# Editing a minibinder against ribosomal protein bS6m

A binder at this site has to cover exposed aromatic and aliphatic side chains on a β-sheet while also satisfying the charges and backbone polar groups that lie among them. The target is the small ribosomal subunit protein bS6m from Leotiomycetes, possibly a single domain of it. All structures and binding outcomes here come from computation, and none has been measured.

Target sequence: MLYELIAIVRPNNLAEVKEIARTTGSLILRNGGTIRGIRNWGVWSLPKRTRKHQALYSDGHYFIMRYDASSKVQDDVRKTLGLDPRMIKFGSVKLGDGTLEKLSRIGGEIPWDKREEF

Starting minibinder, 91 residues: MSLIEIFEKILDKIEKGKLEEAVEIMRKEFKMNEKNAKLLIKIVKEDENPDEALIRAYLYFGGLQNKKLGKEFVKIAKERGYDVESVEFNN

Computed backbone of the complex, before any changes:
Amino acid sequence: MLYELIAIVRPNNLAEVKEIARTTGSLILRNGGTIRGIRNWGVWSLPKRTRKHQALYSDGHYFIMRYDASSKVQDDVRKTLGLDPRMIKFGSVKLGDGTLEKLSRIGGEIPWDKREEF
Amino acid sequence: MSLIEIFEKILDKIEKGKLEEAVEIMRKEFKMNEKNAKLLIKIVKEDENPDEALIRAYLYFGGLQNKKLGKEFVKIAKERGYDVESVEFNN
């Protein structure tokens, strides 16, 4: 099954974001899944300030990961991220029948080595 | 104006290079601040399929804020032929 993770990590530490992405990807891969891609969306203002583990966040670092996995593995990913104190919030999207043509494309991103603002 | 009409108007402005107008529509209709609106336009412009990218962005921003709103965006995505089955928001 094809899934997409949208993750919002606490800001101001790019290494934490990369480690979460790597660890999540490793969990998927070692359980027989595949990683179609990871996209950095950079740091965004949250729609409303969000409290997590006694810290109040106005911004979050967004990244997207698209992957193939069983529903069991996807559940394990959600549980792992739900326990991570560095995660502000995340969402999971189940994508269609998994046809590869259109769904293999993840879209645009912001380079990991830069923080850009308009 | 319906959500679909708003999306089409934003996409039209982006395609025509009227980026300030696209930002203003996002600010007015979705209450997205100027910083986020400009980042969204950058992400959408880098996408091979801007329609899908714009819908996904609002799904993630709106849906992560409100589960009911997320279900509305899934419905819109399906109506536009984007292969989205379900969305779950955690935390």

Each design is made from the best one so far, called the reference, and compared with it. Edits always refer to binder residues.

## Glu88Tyr

Glu88, in the binder's strand, forms a salt bridge with target Arg78 and pairs its backbone with target Ser92. With tyrosine here, predicted affinity decreases, and the starting design remains the reference. No reliable bound arrangement emerges, so it is only a guess that a bulky ring fits poorly beside the paired strands.

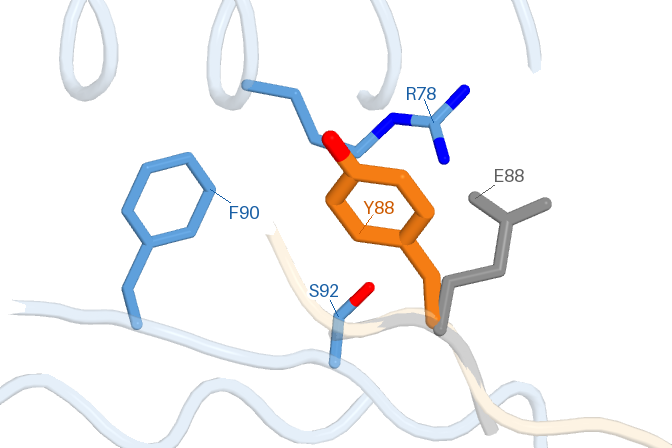
Glu88Tyr with target Arg78, Phe90 and Ser92, showing the old side chain in gray, the new one in orange and target residues in blue. Each close-up shows one of several predicted models, with close polar atoms joined by dashes; the description keeps to bonds found in a majority of the models.

## Leu39Trp

Leu39, on binder helix 3, rests against target Trp44. Tryptophan is predicted to be deleterious and is not kept. The complex cannot be modelled with confidence; the indole may be too large for the space beside Trp44.

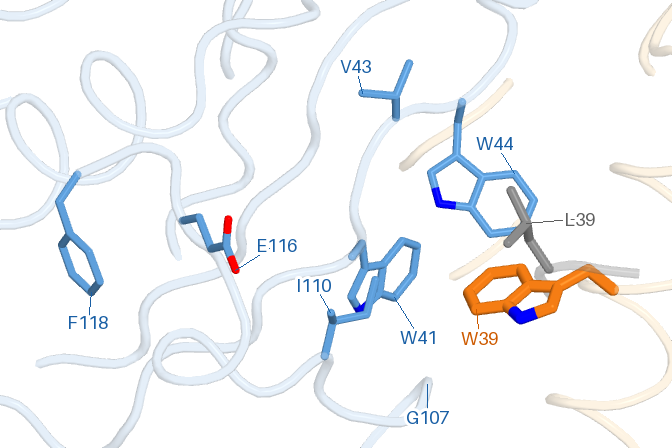
Leu39Trp near target Trp41, Val43, Trp44 and Ile110.

## Phe61His

Phe61, on binder helix 4, sits among target Trp41, Trp44 and Tyr62. Predicted affinity rises with histidine, and this design becomes the reference. His61 still touches Trp44, reaches target Pro47 and hydrogen-bonds to Tyr62, while binder Ala57 now meets Trp41. The imidazole probably suits this spot because it combines a flat packing surface with a partner for the tyrosine hydroxyl.

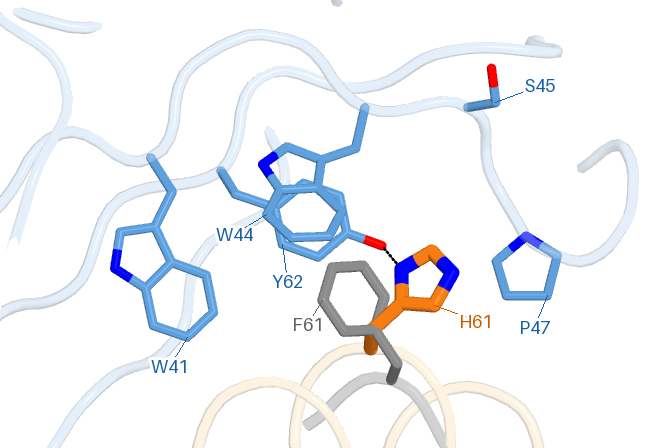
Phe61His among target Trp41, Trp44, Pro47 and Tyr62.

## Leu39Asn

In the reference, binder Leu39 touches target Trp44 and Ile110. Asparagine is expected to help and is carried forward. It preserves both contacts and adds a hydrogen bond to the backbone of target Val43, a residue that binder Lys35 now also leans against. An amide of about leucine's size can apparently satisfy the backbone without sacrificing packing.

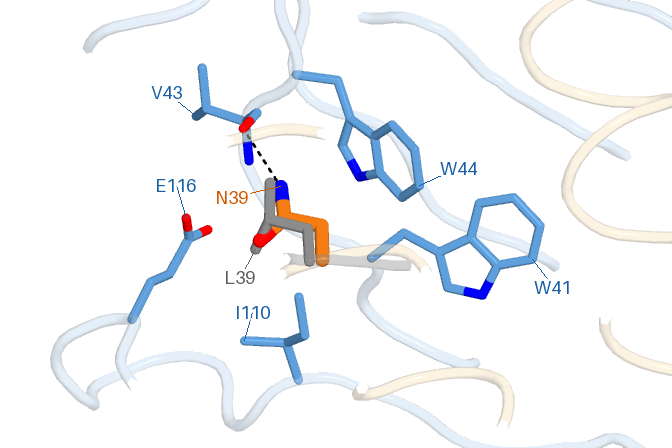
Leu39Asn beside target Val43, Trp44 and Ile110.

## Glu52Arg

Glu52, on binder helix 4, forms a salt bridge with target Arg105. When the charge is reversed, predicted affinity falls, so the reference stands. Arg52 finds no lasting partner, and contacts elsewhere are both gained and lost. Repulsion from Arg105 is a plausible cause.

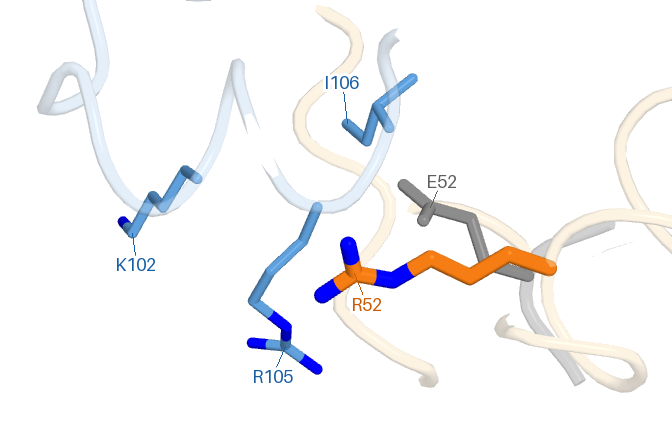
Glu52Arg with target Lys102, Arg105 and Ile106.

## Ile43Tyr

Ile43, on binder helix 3, lies against target Trp41, Trp44 and Gly108. Tyrosine is predicted to be strongly deleterious, and isoleucine stays. The edited binder has no dependable placement on the target. A long ring with a polar tip probably cannot fit where the compact isoleucine meets the tryptophans.

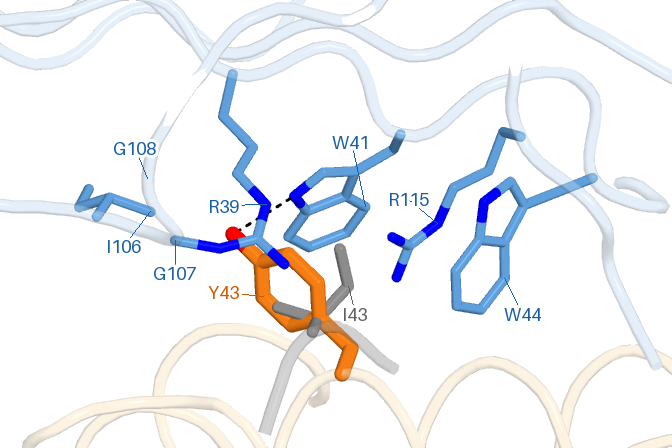
Ile43Tyr near target Trp41, Trp44 and Gly108.

## Glu52Trp

This edit replaces binder Glu52, still paired with target Arg105, with a neutral aromatic residue. Predicted affinity increases, giving a new reference. Trp52 trades the salt bridge for contact with target Leu103. Among other shifts, binder Leu64 gains target Ile8 and Phe90, and binder Phe73 gains target Val93. The salt bridge is evidently dispensable, and the benefit may come from nonpolar packing both here and farther away.

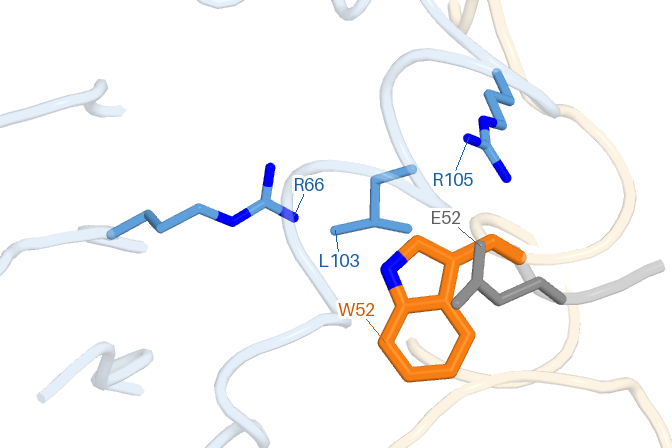
Glu52Trp with target Arg66, Leu103 and Arg105.

## Asp47Ser, Gly62Lys, Gln65His and Asn91Gln

Binder Asp47, in a loop, and Gly62, on helix 4, have no persistent target contacts. Gln65, on the same helix, touches target Pro47 and hydrogen-bonds to target Lys89, while the terminal Asn91 grazes target Ile88 and Lys89. Together the edits are predicted to be beneficial, and all are kept.

Ser47 meets target Gly107 and hydrogen-bonds to the backbone of target Gly108. Lys62 brushes Pro47, His65 lies against Pro47 and Lys89, and Gln91 reaches target Arg78 and Phe90. Broader coverage of the site's rim may outweigh the packing lost by binder Tyr82 and Phe89, but no single edit can be credited.

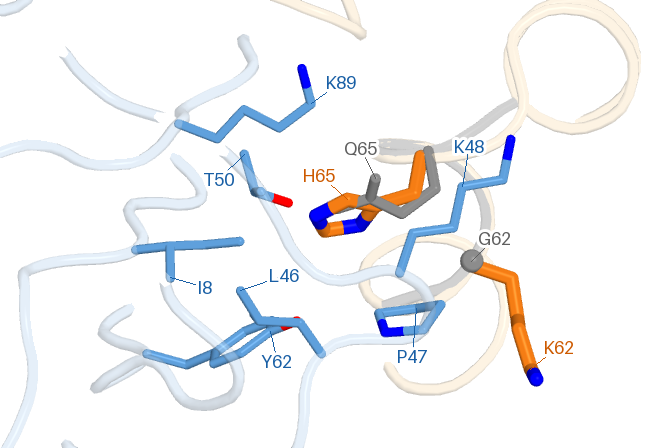
Gln65His and Gly62Lys near target Pro47, Lys48, Thr50 and Lys89.

## Asn36Trp, Asn39Ile, Trp52Leu and Tyr60Phe

Binder Asn36 and Asn39 both touch target Trp44 and hydrogen-bond to the target backbone, at Ser45 and Val43 respectively. Binder Trp52 now only skims target Arg66. Tyr60, on helix 4, hydrogen-bonds to target Glu4 and covers target Ile6, Trp41, Ile64 and Val93.

Predicted affinity falls sharply, and none of the edits is kept. No trustworthy complex is obtained. Removing the hydrogen-bonding groups at positions 36, 39 and 60 is a likely cause, as is crowding by Trp36, but the effects cannot be separated.

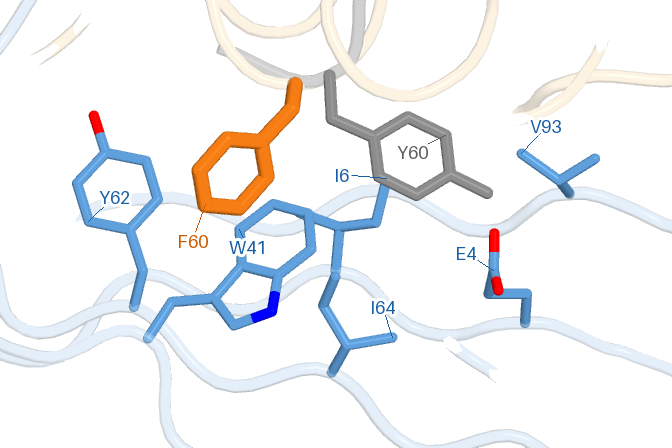
Tyr60Phe with target Glu4, Ile6, Trp41, Ile64 and Val93.

## Val87Ala and Glu88Asp

In the binder's strand, Val87 contacts target Val93, and Glu88 pairs with target Arg78 and the backbone of target Ser92. Shortening both is expected to help, and this design becomes the reference.

Ala87 makes only glancing contact with Ser92 and Val93, and Asp88 keeps the backbone bond without the salt bridge. These local losses do not explain the result. The binder may settle differently, since its Lys62 now rests on target Pro47 and its His65 hydrogen-bonds to target Thr50.

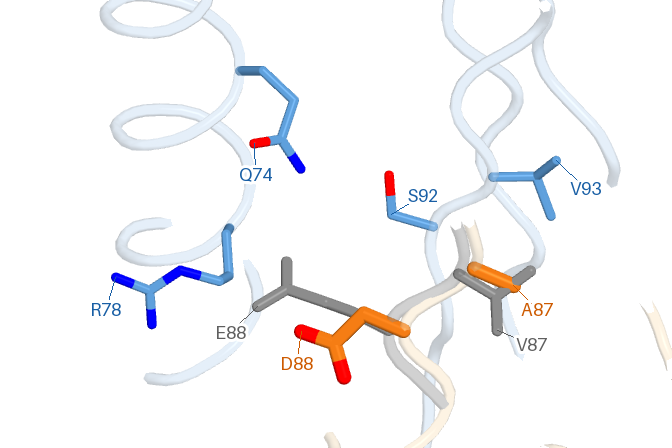
Glu88Asp and Val87Ala beside target Arg78, Ser92 and Val93.

## His61Gln

Binder His61 touches target Trp44, Leu46 and Pro47 and hydrogen-bonds to target Tyr62. With glutamine, predicted affinity decreases, so histidine is retained. Gln61 loses Leu46 but still bonds to Tyr62 and adds a bond to the backbone of target Ser45. Extra hydrogen bonding seems not to compensate for exchanging a rigid ring for a flexible chain.

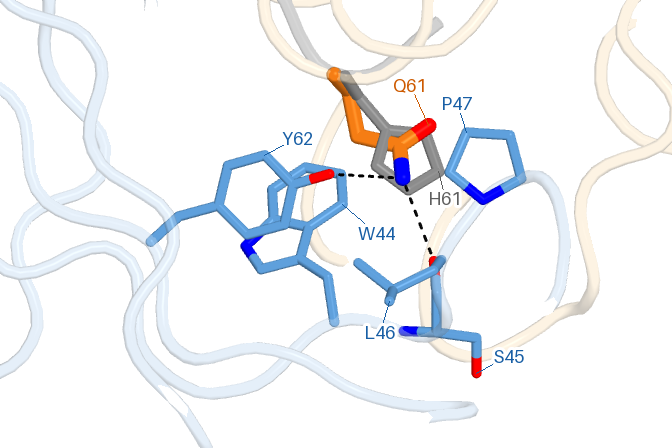
His61Gln among target Trp44, Ser45, Leu46, Pro47 and Tyr62.

## Leu40Lys and Phe89Met

Leu40, on binder helix 3, contacts target Trp44, and Phe89, just past the binder's strand, contacts target Val93. The pair of edits is expected to hurt severely and is dropped. The bound geometry is too uncertain to give contacts. Burying a charge beside Trp44 could be costly, though losing the ring at position 89 may also contribute.

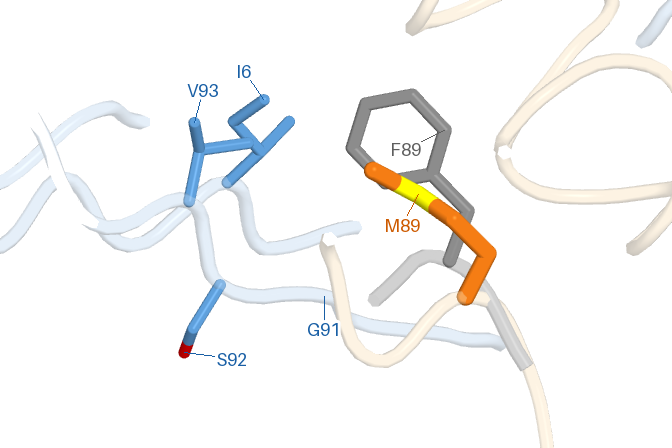
Phe89Met near target Ile6, Gly91, Ser92 and Val93.

## Ile43Val, Arg56Leu, Phe73Tyr and Phe89Gly

Binder Ile43 touches target Trp41 and Trp44. Arg56, on helix 4, forms a salt bridge with target Glu4 and bonds to the backbone of target Ile106, despite the like charge of target Arg66 nearby. Phe73, on helix 5, and Phe89 both meet target Val93.

Predicted affinity decreases greatly, leaving the reference unchanged. Val43 loses Trp44, Leu56 merely rests against Ile106, and Tyr73 and Gly89 have no stable partners. Both the lost charge pairing and the thinner packing probably matter, in unknown proportions.

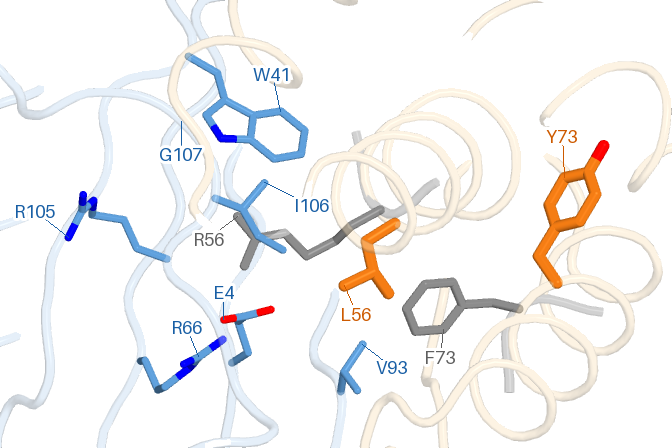
Arg56Leu and Phe73Tyr with target Glu4, Arg66, Val93 and Ile106.

## Phe89Val

Here binder Phe89, which lies against target Val93, is changed alone. Valine is predicted to be deleterious and is not adopted. It only skims the target from Phe90 to Val93, and binder Lys62 loses target Pro47. The side chain is probably too short to cover the sheet as the ring does.

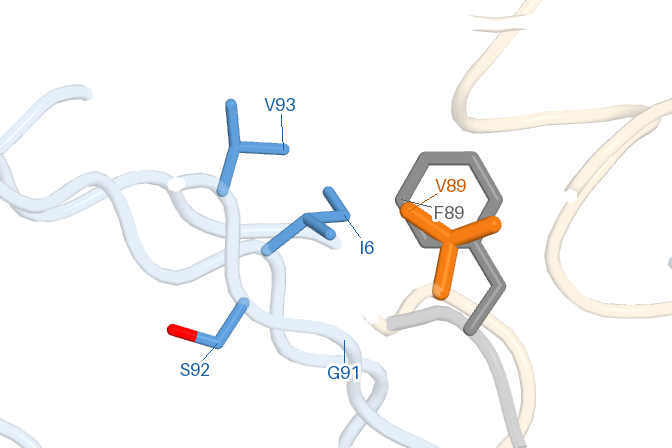
Phe89Val beside target Ile6, Gly91, Ser92 and Val93.

## Asn33Glu

Asn33, in the loop before binder helix 3, hydrogen-bonds to target Ser45. Predicted affinity falls with glutamate, and asparagine stays. Glu33 also bonds to Ser45, so the local contacts offer no explanation. Farther away, binder Lys62 leaves target Pro47, and binder His65 switches its hydrogen bond from target Thr50 to target Tyr62.

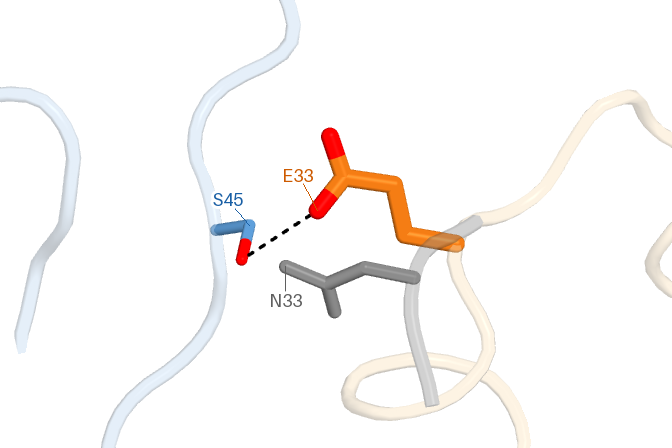
Asn33Glu with target Ser45.

## Tyr60Ser

Binder Tyr60 spans target Ile6, Trp41, Ile64 and Val93 and hydrogen-bonds to target Glu4. Serine is expected to hurt greatly, and the reference holds. Ser60 touches only Ile6, and the contacts of binder Lys62 with target Pro47 and binder His65 with target Thr50 disappear. Serine has a hydroxyl too, but seemingly can neither reach Glu4 nor fill the hydrophobic patch.

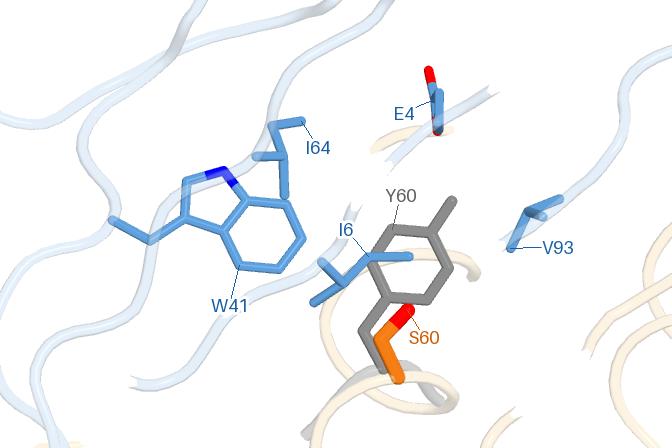
Tyr60Ser among target Glu4, Ile6, Trp41, Ile64 and Val93.

## The resulting binder

The best design overall is the one produced by Val87Ala and Glu88Asp. It also carries Leu39Asn, Asp47Ser, Glu52Trp, Phe61His, Gly62Lys, Gln65His and Asn91Gln. Its predicted affinity is far above that of the starting design, and its interface is modelled with confidence.

Final sequence: MSLIEIFEKILDKIEKGKLEEAVEIMRKEFKMNEKNAKNLIKIVKESENPDWALIRAYLYHKGLHNKKLGKEFVKIAKERGYDVESADFNQ

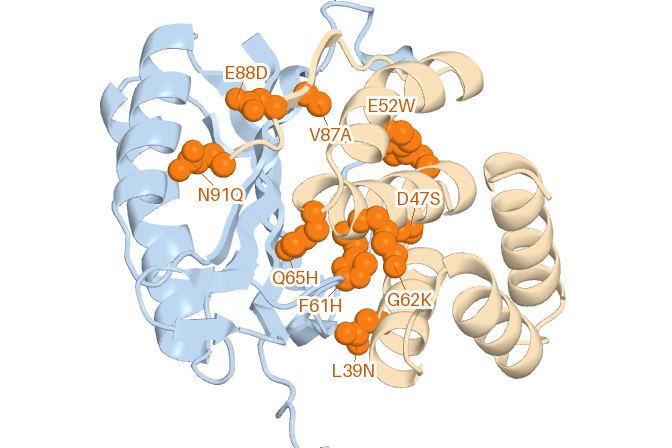
The whole final complex, with the target in pale blue, the binder in pale orange and side chains that differ from the start as orange spheres.

## What this target wants from a binder

The predictions favor a core in which binder Tyr60 covers the target's hydrophobic sheet and bonds to its Glu4. Aliphatic residues at binder positions 40 and 43 meet target Trp44, phenylalanine at 89 covers target Val93, and arginine at 56 pairs with Glu4. The evidence for positions 40 and 56 comes only from combined edits.

Around target Trp44, the favored side chains both pack and hydrogen-bond: asparagine at binder position 39 and histidine at 61. At position 52, tryptophan is preferred to glutamate or arginine, although it has no steady target contact in the final complex. Binder Ser47, Lys62, His65 and Gln91 are supported as a group. The binder's strand pairs with the target backbone at Ser92 and Lys94, and accepts alanine and aspartate together at 87 and 88.

The predictions argue against bulky aromatics at binder positions 39, 43 and 88, small residues at 60 and 89, arginine at 52, glutamine at 61 and glutamate at 33. An added hydrogen bond appears most useful when the packing around it is preserved.